Interviewer: The target is holo-[acyl-carrier-protein] synthase from Chloroflexota.

Target sequence: MTNAIGVDIIENHRIELAIQKHGSRFLNRVFTSQELQYCKGRIPSLAVRWAAKESVGKAFGTGISGISFTDIEVVCDEHGKPFIVLHGNAKRLASEKGFNTVHVSLSHTRETSIAFVVID

Starting minibinder: SEAEEKVQKLMRKMAKIAQKFMKKNPHPTPKQIKKLKKELKKYAKKIVKILGGDPDDDVKVVVEVH

Predicted starting complex, target first:
């Protein structure tokens, strides 16, 4: 159980600007192909996933060394409920720290995206 | 599970608080963010207790507005 809860808040427009400036380089660096397929270019969906990845780093408590954004994947079930799948170095770090469950809550409006993460 | 549902309910409450805060304060000052952290910490302690931790330990809410 970590004693840190990560909260990341971003204006959706900031993600739109990053896409305008960097295009597919930004998208592929940050999001998995499954995330891009699910989001279908919707900026709030992308922004809230970016915030979720940042929040996982905060909840780890010691920072994320050697972890890419694509090592932290937001997956939605058939009802749209989000959960986190860890890959690569993020999965290794979670195993080393004895983390069991990454709890996530995602919220977005047209303008603002917020992610909350706590690790059990 | 019951514990996970309770945690998710509390996290949804925190999300509503944070969204209302951002609507009122779209470019929040450090002082305003500190107040948000304090309010969210009340819910964070409840979550820690549900997950089997000690809510009286130093529970930290790390907030970043990008």
């Amino acid at each position: 159980m970590t004693n840190a809860i990560g909260v990341d808040i971003i204006e959706n427009h900031r993600i739109e600007l990053a896409i305008q400036k960097h295009g597919s380089r930004f998208l592929n660096r940050v999001f998995t192909s499954q995330e891009l397929q699910y989001c279908k270019g919707r900026i709030p969906s992308l922004a809230v996933r970016w915030a979720a990845k940042e929040s996982v780093g905060k909840a780890f408590g010691t920072g994320i060394s050697g972890i890419s954004f694509t090592d932290i994947e937001v997956v939605c079930d058939e009802h749209g409920k989000p959960f986190i799948v860890l890959h690569g170095n993020a999965k290794r770090l979670a195993s080393e720290k004895g983390f069991n469950t990454v709890h996530v809550s995602l919220s977005h409006t047209r303008e603002t995206s917020i992610a909350f993460v706590v690790i059990d | 599970s019951e514990a996970e549902e309770k945690v998710q309910k509390l996290m949804r409450k925190m999300a509503k608080i944070a969204q209302k805060f951002m609507k009122k304060n779209p470019h929040p000052t450090p002082k305003q963010i500190k107040k948000l952290k304090k309010e969210l910490k009340k819910y964070a302690k409840k979550i820690v207790k549900i997950l089997g931790g000690d809510p009286d330990d130093d529970v930290k809410v790390v907030v970043e507005v990008h």

Designer: All structures and binding effects here are computed, not measured, and may be mistaken.

Interviewer: What does Val62Trp do on the binder's strand?

Designer: It is predicted to weaken binding. Like valine, tryptophan makes backbone hydrogen bonds with target Ile5 and Val7 and rests against target Lys58. The larger ring finds no new partner, while binder Leu51 loses contact with target Val118.

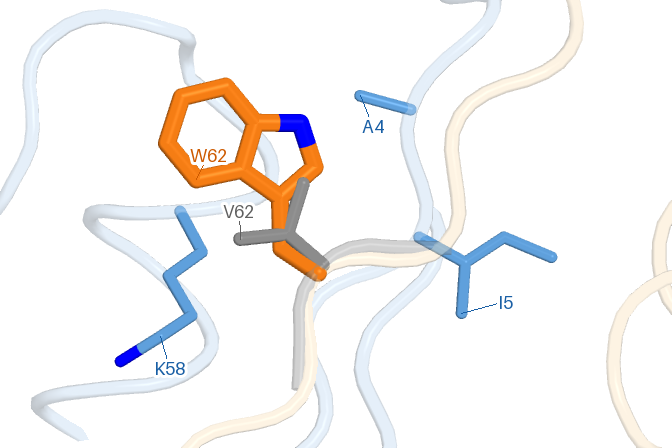
Val62Trp, with the old side chain in gray, the new one in orange, and target Ala4, Ile5 and Lys58 in blue. These views use one predicted model apiece and draw its polar contacts as dashes; the description keeps to bonds found in a majority of the models.

Interviewer: What about Gln8Leu in the binder's first helix, with Asp58Thr in a loop?

Designer: That candidate is expected to be a much weaker binder. Binder Gln8 hydrogen-bonds to the backbone of target Val104, which leucine's side chain cannot do. Binder positions 58 and 60 also lose their backbone bonds to target Asn3. Either replacement, or both, could be responsible.

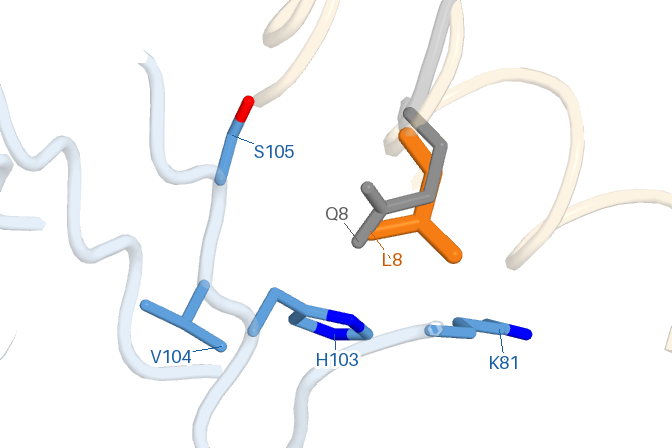
Gln8Leu beside target Lys81, His103, Val104 and Ser105.

Interviewer: And Val61Tyr, on the strand?

Designer: It is far less likely to bind, by the model. The valine only grazes target Ile5 and Val7, and with tyrosine the binder cannot be placed reliably. There may be too little room for a ring.

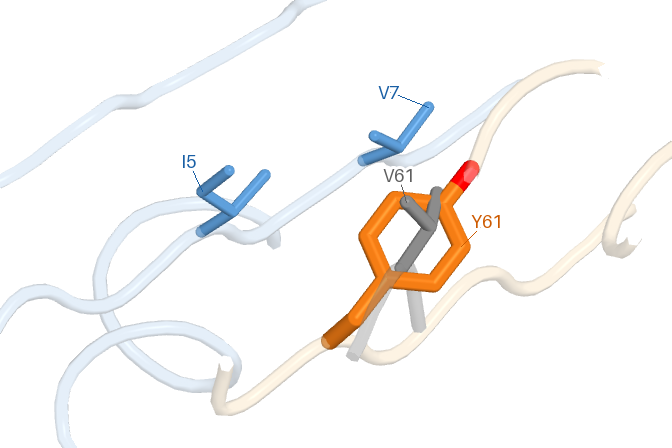
Val61Tyr with target Ile5 and Val7.

Interviewer: How do Met14Lys and Ile47Phe, one in each helix, fare together?

Designer: They are predicted to weaken binding greatly. Lysine keeps methionine's contact with target Phe116, and phenylalanine reaches target Ile5 and Phe116 as well as Val118. Despite some gains elsewhere, binder Ala15, Ala44 and Leu51 part from target Phe116, Ile5 and Val118, respectively. Crowding or a charge near nonpolar surface could be the cause, but the two aren't separated.

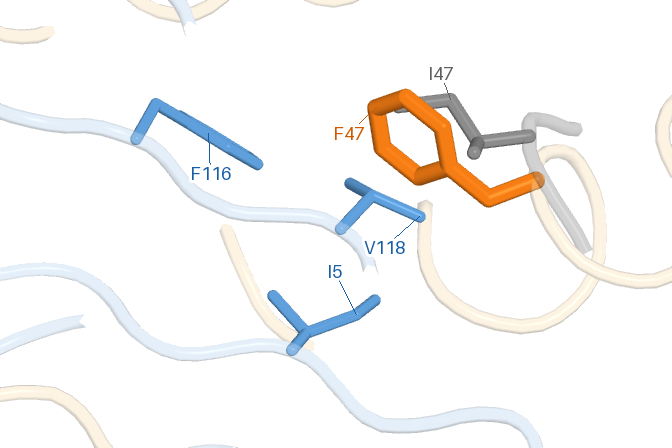
Ile47Phe among target Ile5, Phe116 and Val118.

Interviewer: What happens with Met22Leu, in the first helix?

Designer: The candidate is predicted to bind much more weakly. Methionine spans target Ile9 and Thr112, whereas leucine reaches only Thr112, and binder Gln8 loses its bond to target Val104. A shorter, branched side chain may seat the helix differently.

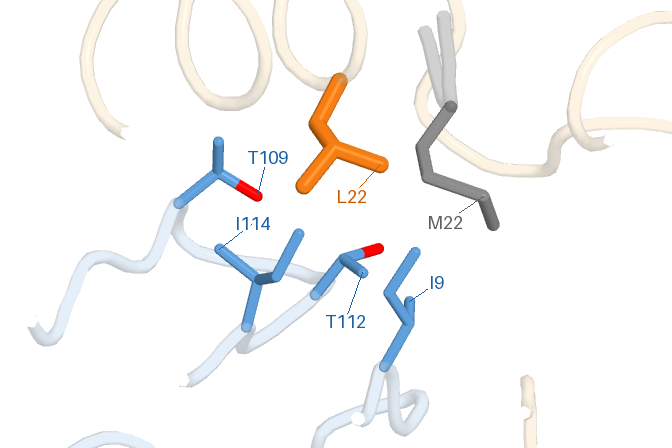
Met22Leu near target Ile9, Thr109, Thr112 and Ile114.

Interviewer: And Ile47Lys, in the second helix?

Designer: By the model, binding becomes far less likely. Isoleucine lies against target Val118, while the lysine candidate has no dependable bound arrangement. That nonpolar spot probably suits a charge poorly.

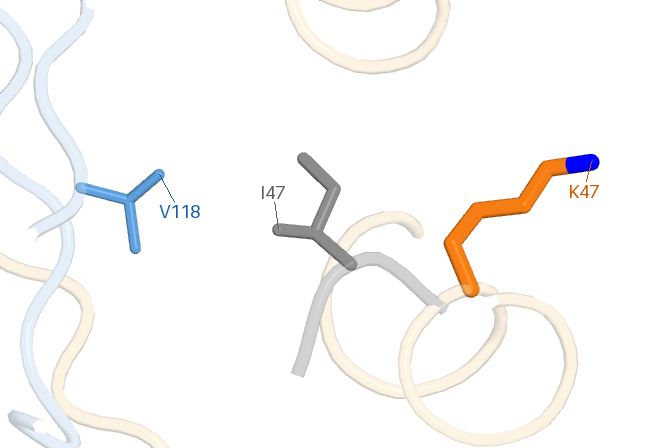
Ile47Lys laid onto the earlier design's pose, with target Val118.

Interviewer: What does Ala18Lys do in the first helix?

Designer: It is expected to make a much weaker binder. Alanine sits against target Ile114, and with lysine the binder's placement becomes uncertain. A long, charged chain may not fit where a methyl group does.

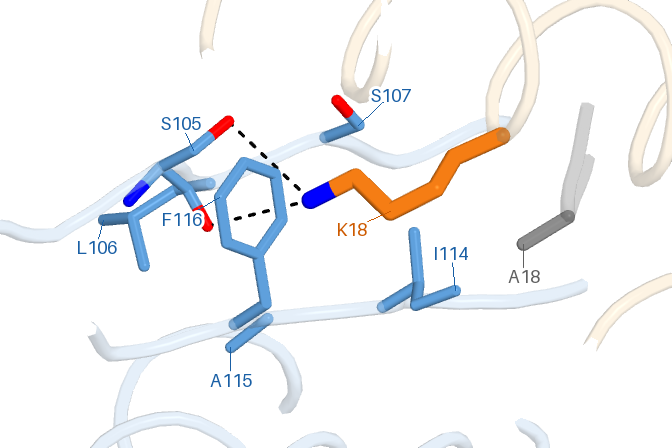
Ala18Lys with target Ser105, Ser107, Ile114 and Phe116.

Interviewer: How about His66Asn, at the strand's tip?

Designer: Binding is predicted to weaken sharply. Asparagine keeps the hydrogen bonds to target Asp8 and Ile9 and adds a backbone bond to Glu11. However, it gives up histidine's packing against target Trp50 and Glu54 and the backbone bond to Arg14, which suggests that the ring matters. The starting sequence remains the best design so far.

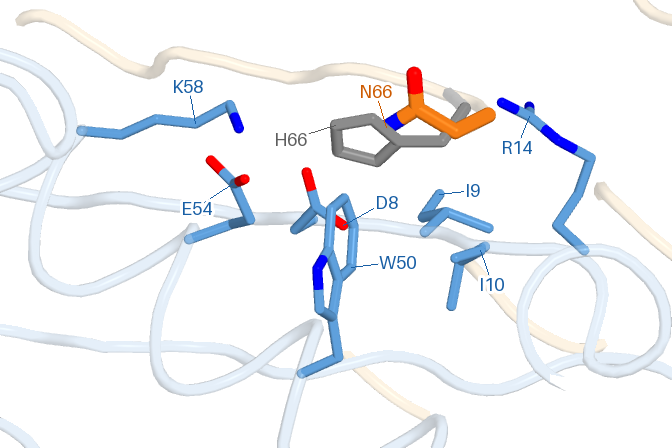
His66Asn among target Asp8, Ile9, Arg14, Trp50 and Glu54.

Interviewer: What about Val62Leu with Glu64Ser, both on the strand?

Designer: This candidate is predicted to bind more tightly and becomes the best design so far. Both positions keep their backbone pairing, and leucine contacts target Lys58 as valine does. Binder Glu64 forms a salt bridge with that lysine but sits near the negative target Asp8 and Glu54. Serine hydrogen-bonds to the lysine without bringing a charge. Relief of repulsion is plausible, though neither replacement can be credited alone.

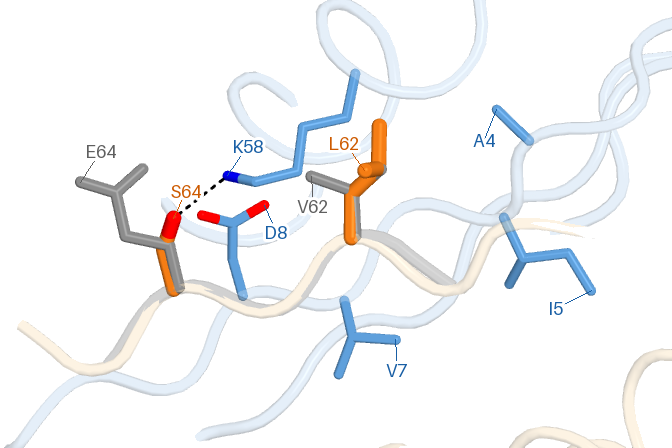
Val62Leu and Glu64Ser with target Ile5, Val7, Asp8 and Lys58.

Interviewer: With those carried forward, what does Met11Phe do in the first helix?

Designer: It is predicted to strengthen binding, so it stays too. Phenylalanine covers much the same patch as methionine: target His103, Val104, Ser105, Phe116 and Val118. A rigid ring may fit this sheet surface more snugly. Nearby, binder Glu4 gains a hydrogen bond to target His103, binder Ile47 shifts from target Val118 to Ile5, and binder Gln19 loses its bond to the backbone of target Ser107.

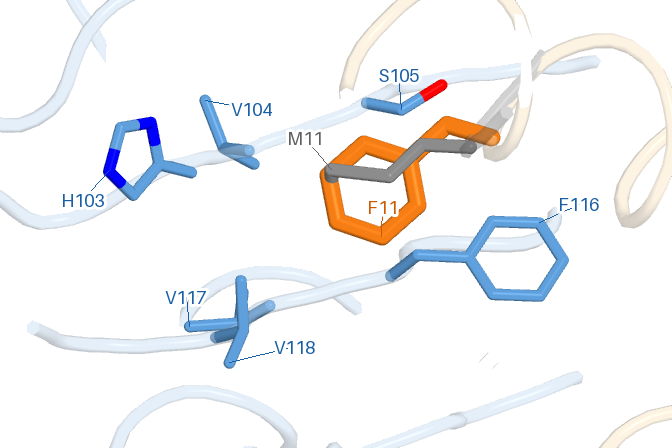
Met11Phe against target His103, Val104, Ser105, Phe116 and Val118.

Interviewer: And Val61Phe, on the strand?

Designer: The model makes it far less likely to bind than the best design so far. Valine's light contact with target Ile5 and Val7 gives way to an unreliable complex. Since tyrosine behaves likewise, ring bulk is a likelier problem than its hydroxyl.

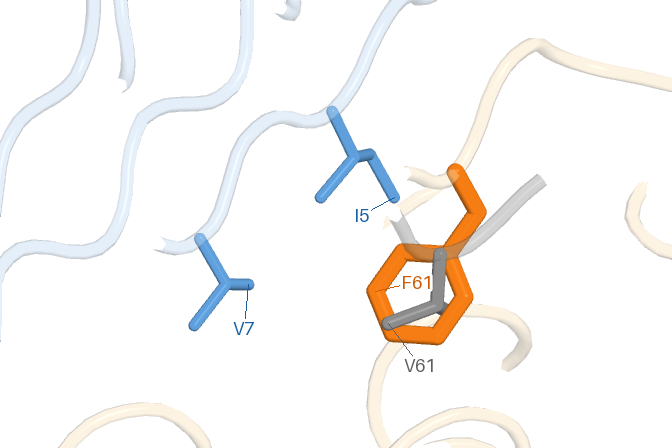
Val61Phe with target Ile5 and Val7.

Interviewer: What comes of Asp58Asn, in the loop?

Designer: Predicted binding is essentially unchanged, and aspartate stays. In this design either residue merely brushes target Asn3, so the charge seems to matter little.

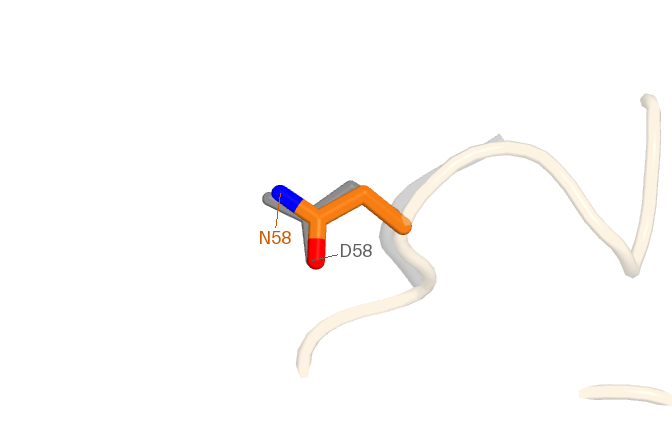
Asp58Asn, with no target residue close enough to draw.

Interviewer: How does Ala15Glu fare in the first helix?

Designer: It is predicted to bind far more weakly. Glutamate keeps alanine's contact with target Phe116 and adds a hydrogen bond to target Ser107, but binder Gln19 loses its own bond to that serine. Swapping partners may not repay the cost of partly burying a charge.

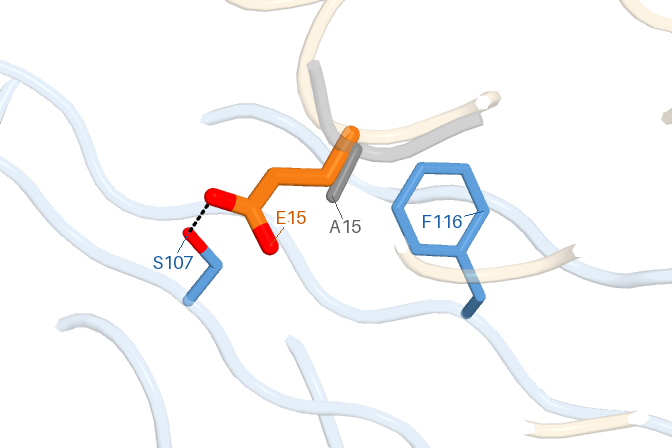
Ala15Glu beside target Ser107 and Phe116.

Interviewer: And Val48Leu, in the second helix?

Designer: A much weaker binder is expected. Valine hardly reaches target Asn3, whereas leucine presses against target Asn3, Ile5 and Val118. Meanwhile, binder Glu4 and Gln8 lose their hydrogen bonds to target His103 and Val104. The extra bulk may gain local contact by displacing the other helix.

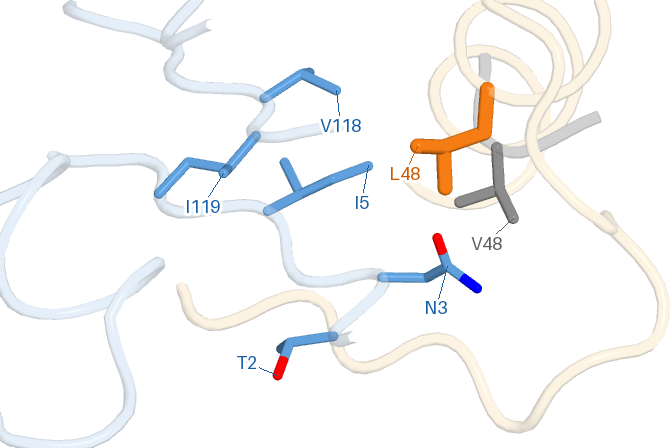
Val48Leu near target Asn3, Ile5 and Val118.

Interviewer: What about Leu51His, further along that helix?

Designer: That candidate is much less likely to bind, by the model. Leucine nestles against target His103, Val118 and Asp120, but histidine yields no trustworthy placement. A polar ring may be a poor substitute for that hydrophobic packing.

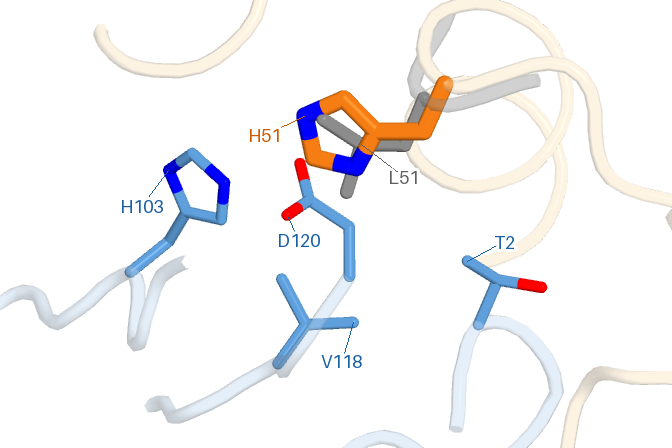
Leu51His laid onto the earlier design's pose, with target His103, Val118 and Asp120.

Interviewer: What does Gln19Phe do in the first helix?

Designer: It is predicted to strengthen binding and is kept. Glutamine hydrogen-bonds to target Ser107 and touches Ile114, while phenylalanine lies across target Ser107, His108, Thr109, Thr112 and Ile114. The broader packing appears to outweigh the lost bond, even though binder Phe11 parts from target Val118 and binder Met22 from target Thr112.

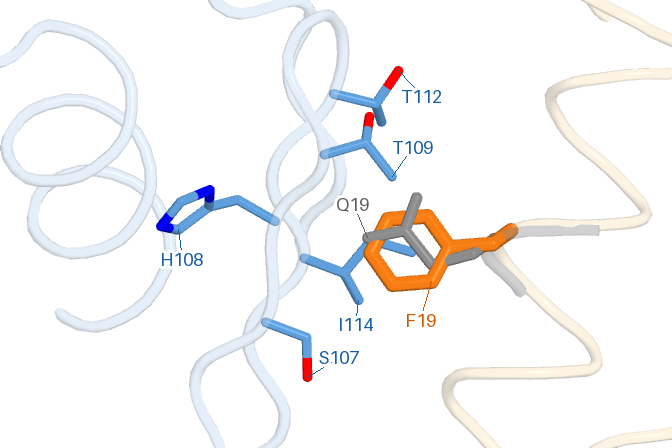
Gln19Phe with target Ser107, His108, Thr109, Thr112 and Ile114.

Interviewer: Which design is best overall?

Designer: The one combining Met11Phe, Gln19Phe, Val62Leu and Glu64Ser. It is expected to be a much stronger binder than the start, and its interface is modelled with confidence.

Final sequence: SEAEEKVQKLFRKMAKIAFKFMKKNPHPTPKQIKKLKKELKKYAKKIVKILGGDPDDDVKVLVSVH

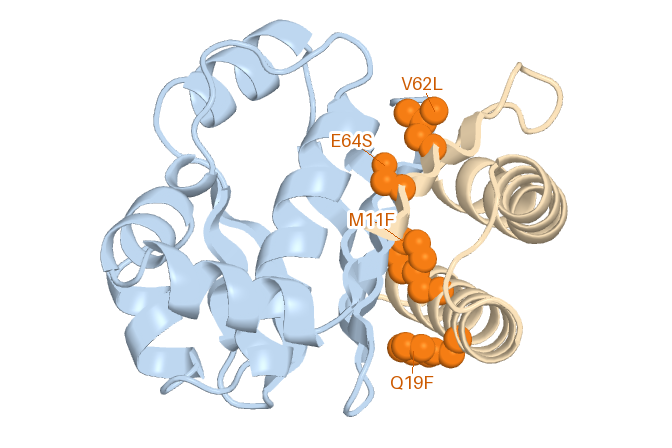
The whole final complex, with the target in pale blue, the binder in pale orange, and side chains that differ from the start as orange spheres.

Interviewer: What does this target want from a binder?

Designer: The predictions favor a strand whose backbone, at binder positions 60, 62, 64 and 66, pairs with the target from Asn3 to Glu11. They favor leucine at 62 together with a neutral serine at 64 beside target Lys58, and histidine at 66 against target Trp50.

On the binder's helices, they favor phenylalanine at 11 and 19 to cover the target's sheet, glutamine at 8 to bond with its backbone, and methionine at 22 to reach target Ile9. Small alanines suit binder positions 15 and 18, and aliphatic side chains suit 47 and 51.

They disfavor the charges tried at binder positions 15, 18 and 47, aromatic rings at 61, tryptophan at 62 and extra bulk at 48. Added contact alone is no guide, because a larger side chain can cost hydrogen bonds elsewhere in the modelled interface.